Substitutions in a minibinder directed at a Halosimplex DUF7344 protein

The target was a DUF7344 domain-containing protein from Halosimplex, with the sequence: MTVDDEDELDTAFELLADRRRRAVVEFLRAAPRGALELPALVDAVATECEADPDALASSLHHRHLPKLDDAGVVEFDREEGVVSYDSHPLVERCLDVAQSYRSDQWMHRSSKSD

The starting design was a minibinder of 67 residues, with the sequence: DLEEIYEEVIRALRALKKYSPKAYRKALRRFERFIDLSKNPEDLEFALQVFPIFLEPDLRKYRRRNQ

Structure prediction before any mutation:
Amino acid sequence: MTVDDEDELDTAFELLADRRRRAVVEFLRAAPRGALELPALVDAVATECEADPDALASSLHHRHLPKLDDAGVVEFDREEGVVSYDSHPLVERCLDVAQSYRSDQWMHRSSKSD
Amino acid sequence: DLEEIYEEVIRALRALKKYSPKAYRKALRRFERFIDLSKNPEDLEFALQVFPIFLEPDLRKYRRRNQ
Repeated sequence: MTVDDEDELDTAFELLADRRRRAVVEFLRAAPRGALELPALVDAVATECEADPDALASSLHHRHLPKLDDAGVVEFDREEGVVSYDSHPLVERCLDVAQSYRSDQWMHRSSKSD
Repeated sequence: DLEEIYEEVIRALRALKKYSPKAYRKALRRFERFIDLSKNPEDLEFALQVFPIFLEPDLRKYRRRNQ
């Protein structure tokens, strides 16, 4: 990576610093064709983050989705009400690393003593 | 284990400091920013898990130069 890539690094982390934005990307990556209608996305993220759905819908619509869209990580079609995932290698790598810790946690949970 | 992840981050930062104090100070400021952006335990855990990704380019670059 070069010096010019440092802005890309900082941008990628800042996009993922908020658990709500991480959840958005994860649910979209897991969705068929990488896309969800906004109401379904709000419902999934609100459940995952234990957030109030009405407050979350407002913040996703006005702050989080525009931020992800401006960075090219998602495409938010306001007229159709659909959010689509766009591939972003650094974002994907960060989320994959974090997921690997959850996989290790699952494997470790069945440890027992006799 | 959050403590183990934190210790790995500290070890990586110390390694960078041996190669380049300037790169270390830059990395430390980035680390502090990541921590400041982390508003809850889940965000902090994420920041620690992924921070080594952001050290790799400098560690490779300066390690080669200093060999």

All structures and binding outcomes described here were predicted in silico, and none was measured experimentally.

The first mutant, K26I+P57E, came out ahead of the starting design in the prediction. In binder helix 2, K26 had formed a salt bridge with target E6, whereas I26 made no lasting contact. In helix 3, P57 had touched target M1, while E57 lay against target L9 and paired with target R93. Binder E42 also lost a backbone hydrogen bond to target R22. The new charge pair may have helped, but neither substitution was tested alone. Both were carried forward into the parent sequence.

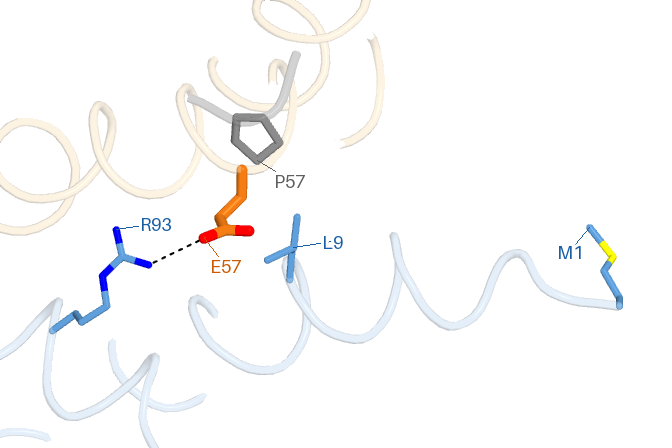
P57E beside target M1, L9 and R93, with the old side chain in gray, the new one in orange and target residues in blue. Each close-up shows one of several predicted models, with close polar atoms joined by dashes; the text goes by what most predictions agree on, which may be fewer bonds.

L37W was predicted to weaken binding greatly. From helix 2, leucine had rested against target F13, E14 and A17. Tryptophan lost A17, and the contacts of binder R33 with target E14 and binder F46 with target C94 also disappeared. The indole was probably too bulky to lie close against this target helix, and the parent was kept.

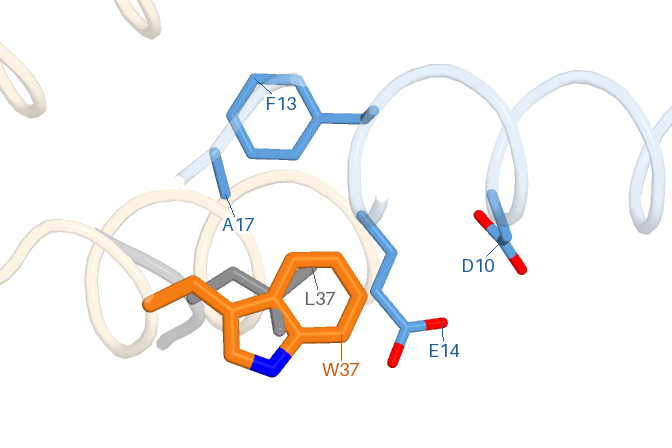
L37W with target D10, F13, E14 and A17.

F34Y+Q49E left the modelled interface about as favorable as before and was not adopted. In helix 2, Y34 preserved the phenylalanine's contact with target F13, touched target D10, and hydrogen bonded to both D10 and the backbone of target L9. In helix 3, E49 stayed against target Y101 and added a salt bridge to target R102. These polar bonds may only have repaid the cost of shedding water, or the substitutions may have offset each other.

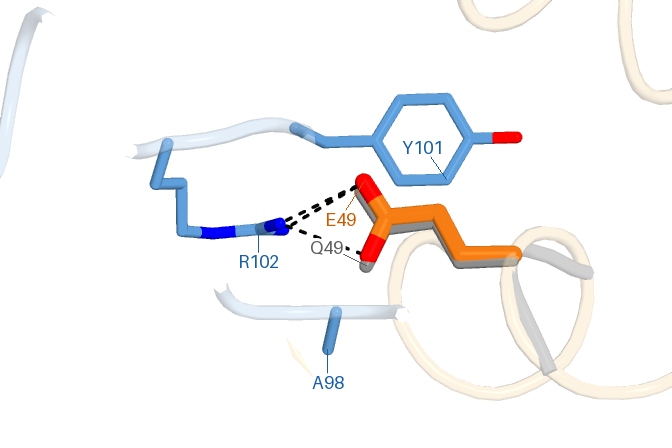
Q49E with target A98, Y101 and R102.

L37F came out behind the parent in the prediction. Like tryptophan, phenylalanine kept target F13 and E14 but lost A17, and the salt bridge from binder R33 to target E14 again broke. The smaller ring cost less, but both results suggested that a branched aliphatic side chain fitted here better than an aromatic one.

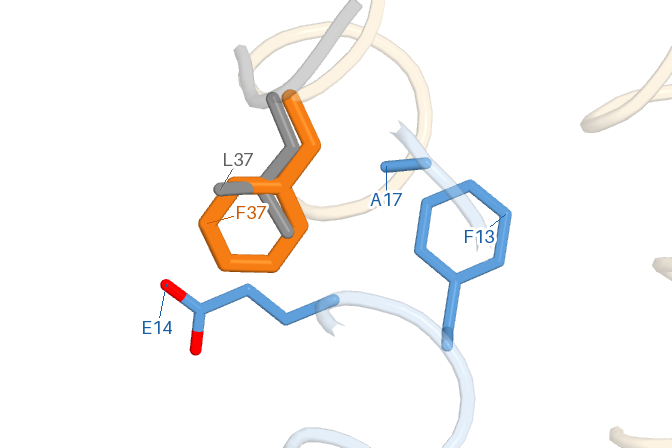
L37F with target F13, E14 and A17.

A27W was predicted to stabilize the complex. The alanine, in helix 2, had made no persistent contact, whereas tryptophan reached target L9 and the binder shifted its position. Binder R30 gained contact with target F13, and binder F34 and D43 with target A17, while binder L37, F46 and A47 parted from F13. The benefit could have come from covering the hydrophobic leucine, from the new seating, or from both. A27W joined K26I and P57E in the parent sequence.

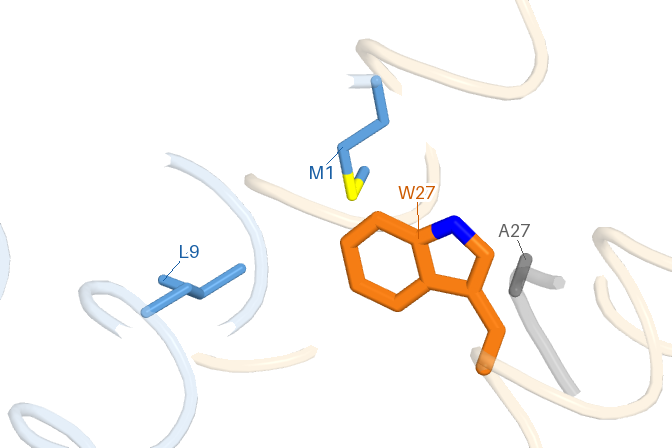
A27W with target M1 and L9.

With F34Y+F51M, the modelled interface deteriorated relative to this new parent. Y34 retained target F13 and A17 and added contact with target L16, including a hydrogen bond to its backbone. In helix 3, M51 touched target F13 as the phenylalanine had. Elsewhere, binder W27 gained target F13 and binder R30 traded packing against target L9 for D10, while binder D43 and I53 lost target D18 and V97, respectively. The setback could not be assigned to either substitution.

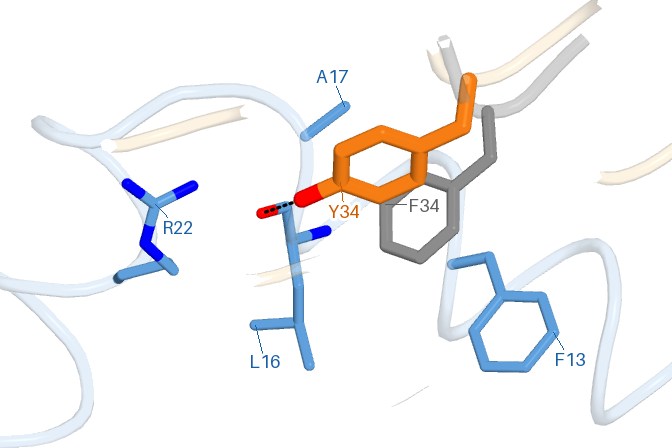
F34Y with target F13, L16, A17 and R22.

V50L was predicted to destabilize the complex. The valine in helix 3 had sat against target C94 and A98. Leucine exchanged A98 for target F13, and nearby binder F46 lost its contact with C94. The small target side chains here presumably allowed a close approach that the longer leucine disturbed, and valine was retained.

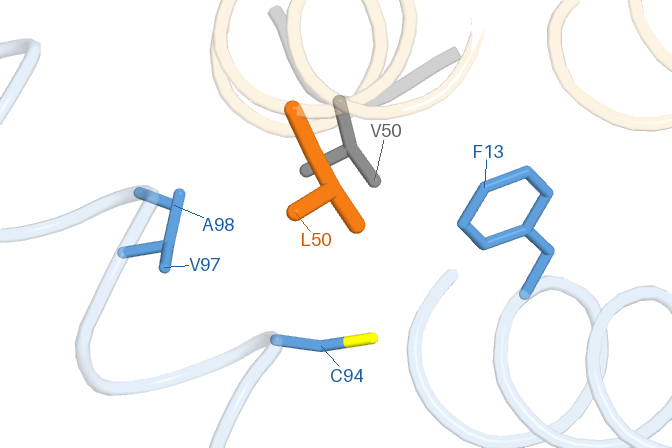
V50L with target F13, C94, V97 and A98.

E3R+Q49E came out roughly level with the parent in the prediction. Position 3, in helix 1, made no sustained contact with the target with either charge, and E49 lay against target Y101 just as glutamine had. The unchanged contacts matched the outcome, and neither substitution was kept.

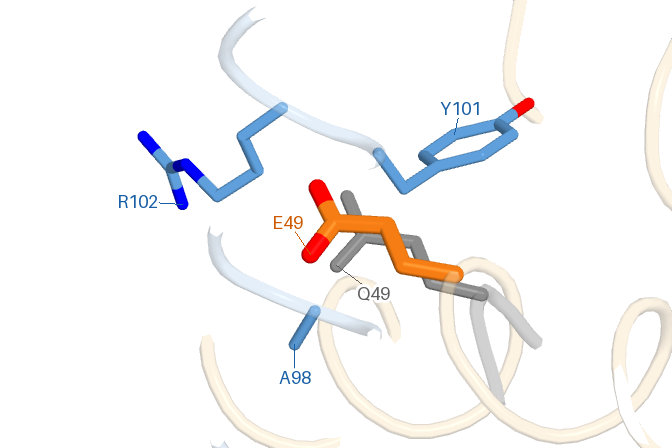
Q49E beside target A98, Y101 and R102.

R33K+Q49E made little difference to predicted binding. In helix 2, R33 had only grazed target D10, whereas K33 formed a salt bridge with target E14. E49 kept target Y101 and paired with target R102. Salt bridges exposed to water often contribute little, which may explain why these did not displace the parent.

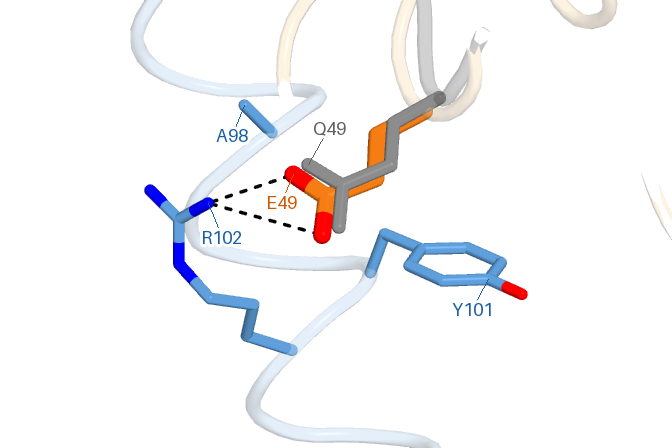
Q49E shown against target A98, Y101 and R102.

F34Y alone was predicted to weaken binding. Tyrosine touched target F13 and A17 as phenylalanine had, so the contacts did not explain the result. The hydroxyl may have been costly to bury in the pose adopted after A27W. In the earlier pose, where F34Y+Q49E had been neutral, it had found polar partners at target L9 and D10.

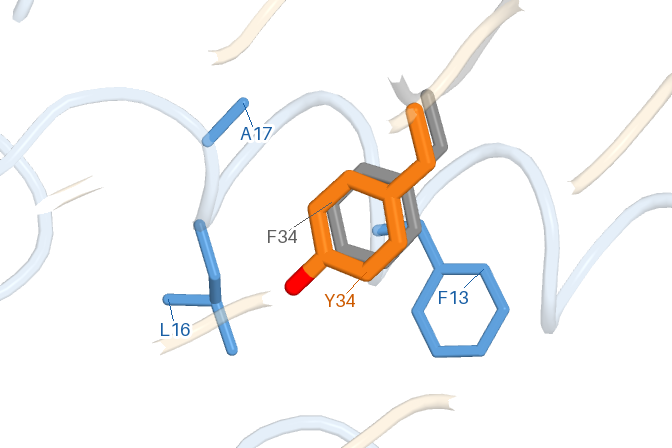
F34Y with target F13, L16 and A17.

Q49E+F51M fell behind the parent in the prediction. Binder position 49 still met target Y101, and position 51 still met target F13. Since other mutants carrying Q49E had been neutral, the loss of aromatic packing against F13 was the likelier cause, although F51M was never examined alone.

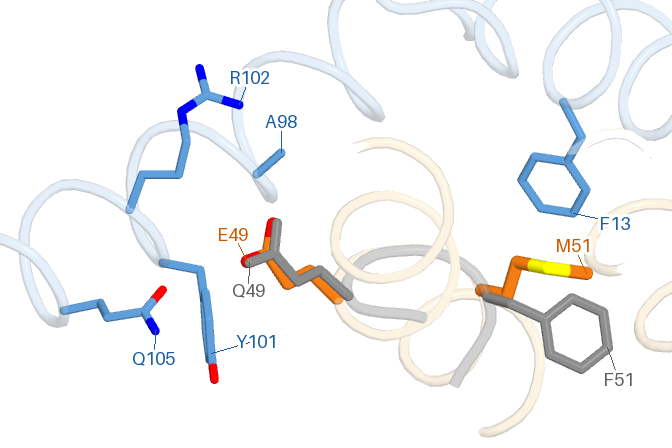
Q49E+F51M with target F13, A98, Y101, R102 and Q105.

D43H was predicted to destabilize the complex severely. Near the start of helix 3, the aspartate had touched target A17 and D18, hydrogen bonded to the backbone of target R19 and formed a salt bridge with target R22. With histidine, the binder could not be placed reliably, so its new contacts were unknown. A compact carboxylate can accept a backbone hydrogen bond while pairing with arginine, a combination that a larger, mostly neutral ring probably could not reproduce.

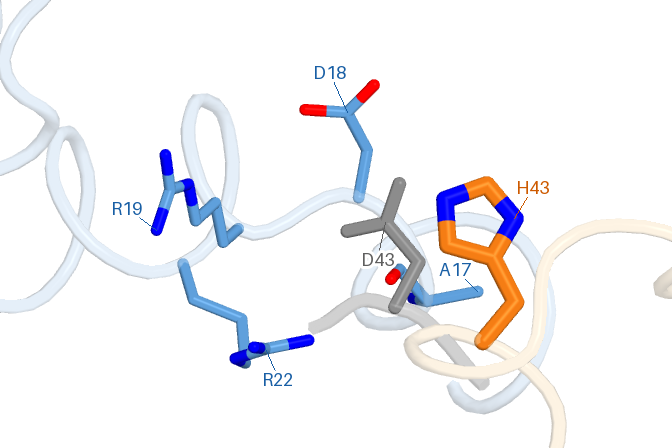
D43H with target A17, D18, R19 and R22.

A23L+F34Y came out far behind in the prediction. Neither alanine nor leucine at position 23, in helix 2, held a contact with the target, and Y34 remained against target F13 and A17. The loss exceeded that for F34Y alone, suggesting an added cost from leucine, perhaps within the binder's own fold, but the contacts offered no explanation.

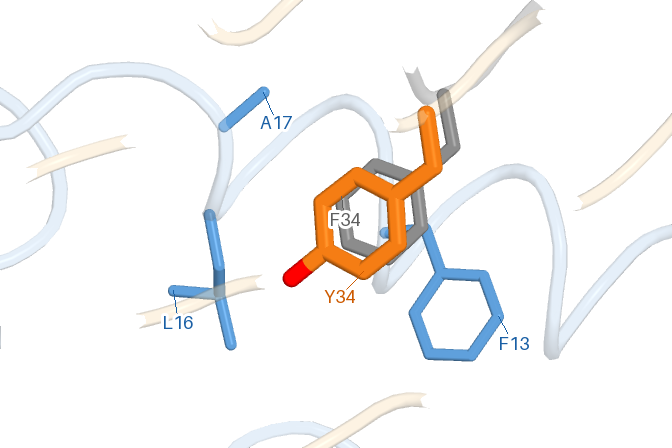
F34Y beside target F13, L16 and A17.

R30F caused the modelled interface to deteriorate sharply. The arginine in helix 2 had lain along target L9 and F13 while forming a salt bridge with target D10. Phenylalanine touched all of these and also target M1 and E6, but could not pair with the acid, which instead bridged to binder R33. Broader contact apparently did not compensate for placing a nonpolar ring beside acidic side chains.

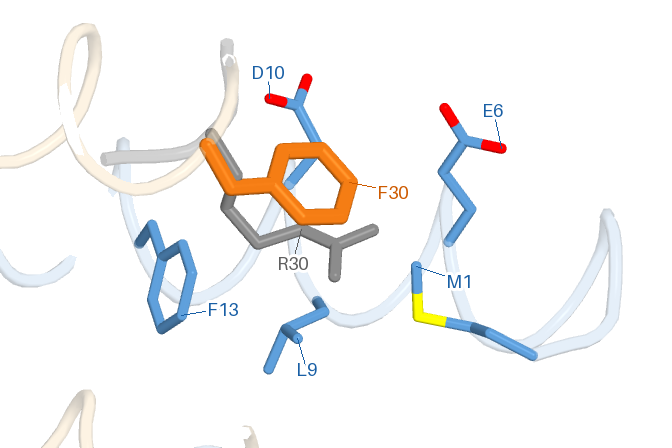
R30F with target M1, E6, L9, D10 and F13.

F46W+F51W was predicted to weaken binding substantially. From helix 3, F46 had nestled among target L16, R22, C94, L95 and A98, and W46 lost L95 from this group. W51 kept target F13, while binder F34 lost target A17. The larger rings may have crowded the interface, though their separate effects were unresolved.

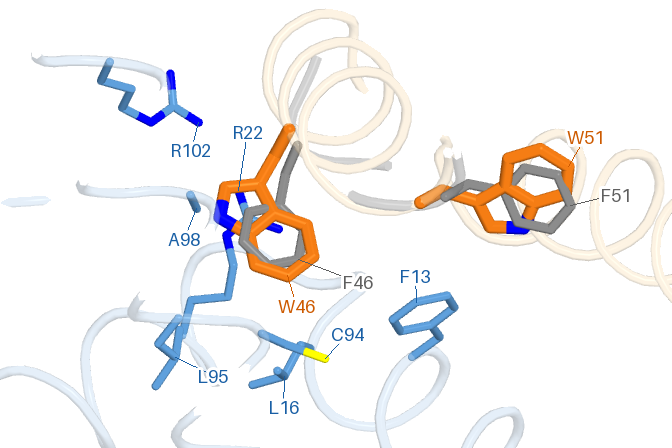
F46W+F51W with target F13, L16, R22, C94, L95, A98 and R102.

E42D+E56Q, both in helix 3, left the predicted stability of the complex essentially unchanged. D42 kept the salt bridge to target R19 but lost the glutamate's packing against that residue and its backbone hydrogen bond to target R22. Position 56 had no regular target partner in either form. Negative charge therefore seemed to matter more than length at position 42, and the parent was retained.

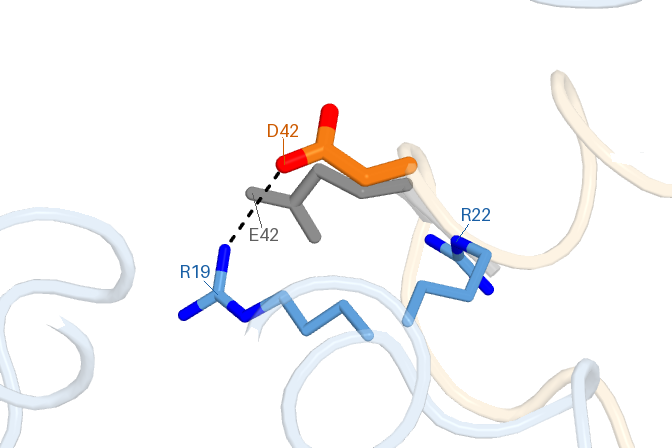
E42D with target R19 and R22.

The best design overall was K26I+A27W+P57E, which came out far ahead of the start in the prediction and had a confidently modelled interface. Its sequence was: DLEEIYEEVIRALRALKKYSPKAYRIWLRRFERFIDLSKNPEDLEFALQVFPIFLEEDLRKYRRRNQ

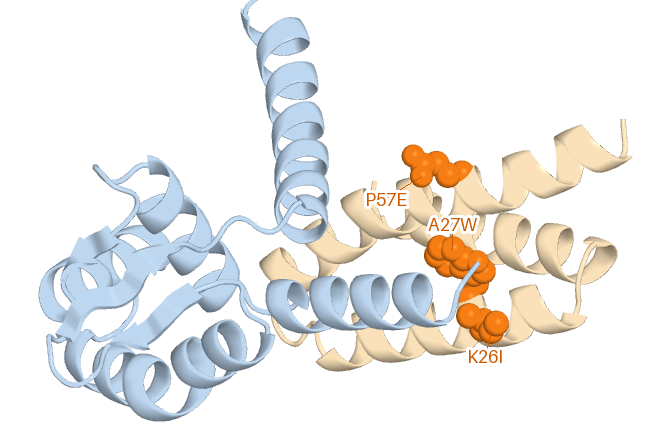
The whole final complex, with the target in pale blue, the binder in pale orange and the side chains that differed from the start as orange spheres.

Taken together, the predictions favored a binder whose helices 2 and 3 covered the target's hydrophobic surface around L9, F13, L16, C94 and A98 with closely fitted side chains. On the binder, this meant tryptophan at 27, phenylalanine at 34, 46 and 51, leucine at 37 and valine at 50, although positions 46 and 51 were varied only in combinations. Binder I53 and F54 also lined this surface but were not varied. Around it, the predictions favored complementary charges, above all binder D43 against target R22 and the R19 backbone, and binder R30 against target D10. Either acid appeared to serve at binder position 42, and binder E57, introduced together with I26, paired with target R93.

The changes to avoid, according to the predictions, were removing the charge at binder position 30 or 43, enlarging 37 or 50, placing tryptophan at both 46 and 51, and adding a hydroxyl at 34 once W27 was present, particularly alongside leucine at 23. Methionine at 51 was probably unfavorable too, and mutants with extra salt bridges from 33 or 49 brought no predicted gain. Added bulk helped at 27, where a small side chain had left a hydrophobic target residue out of reach.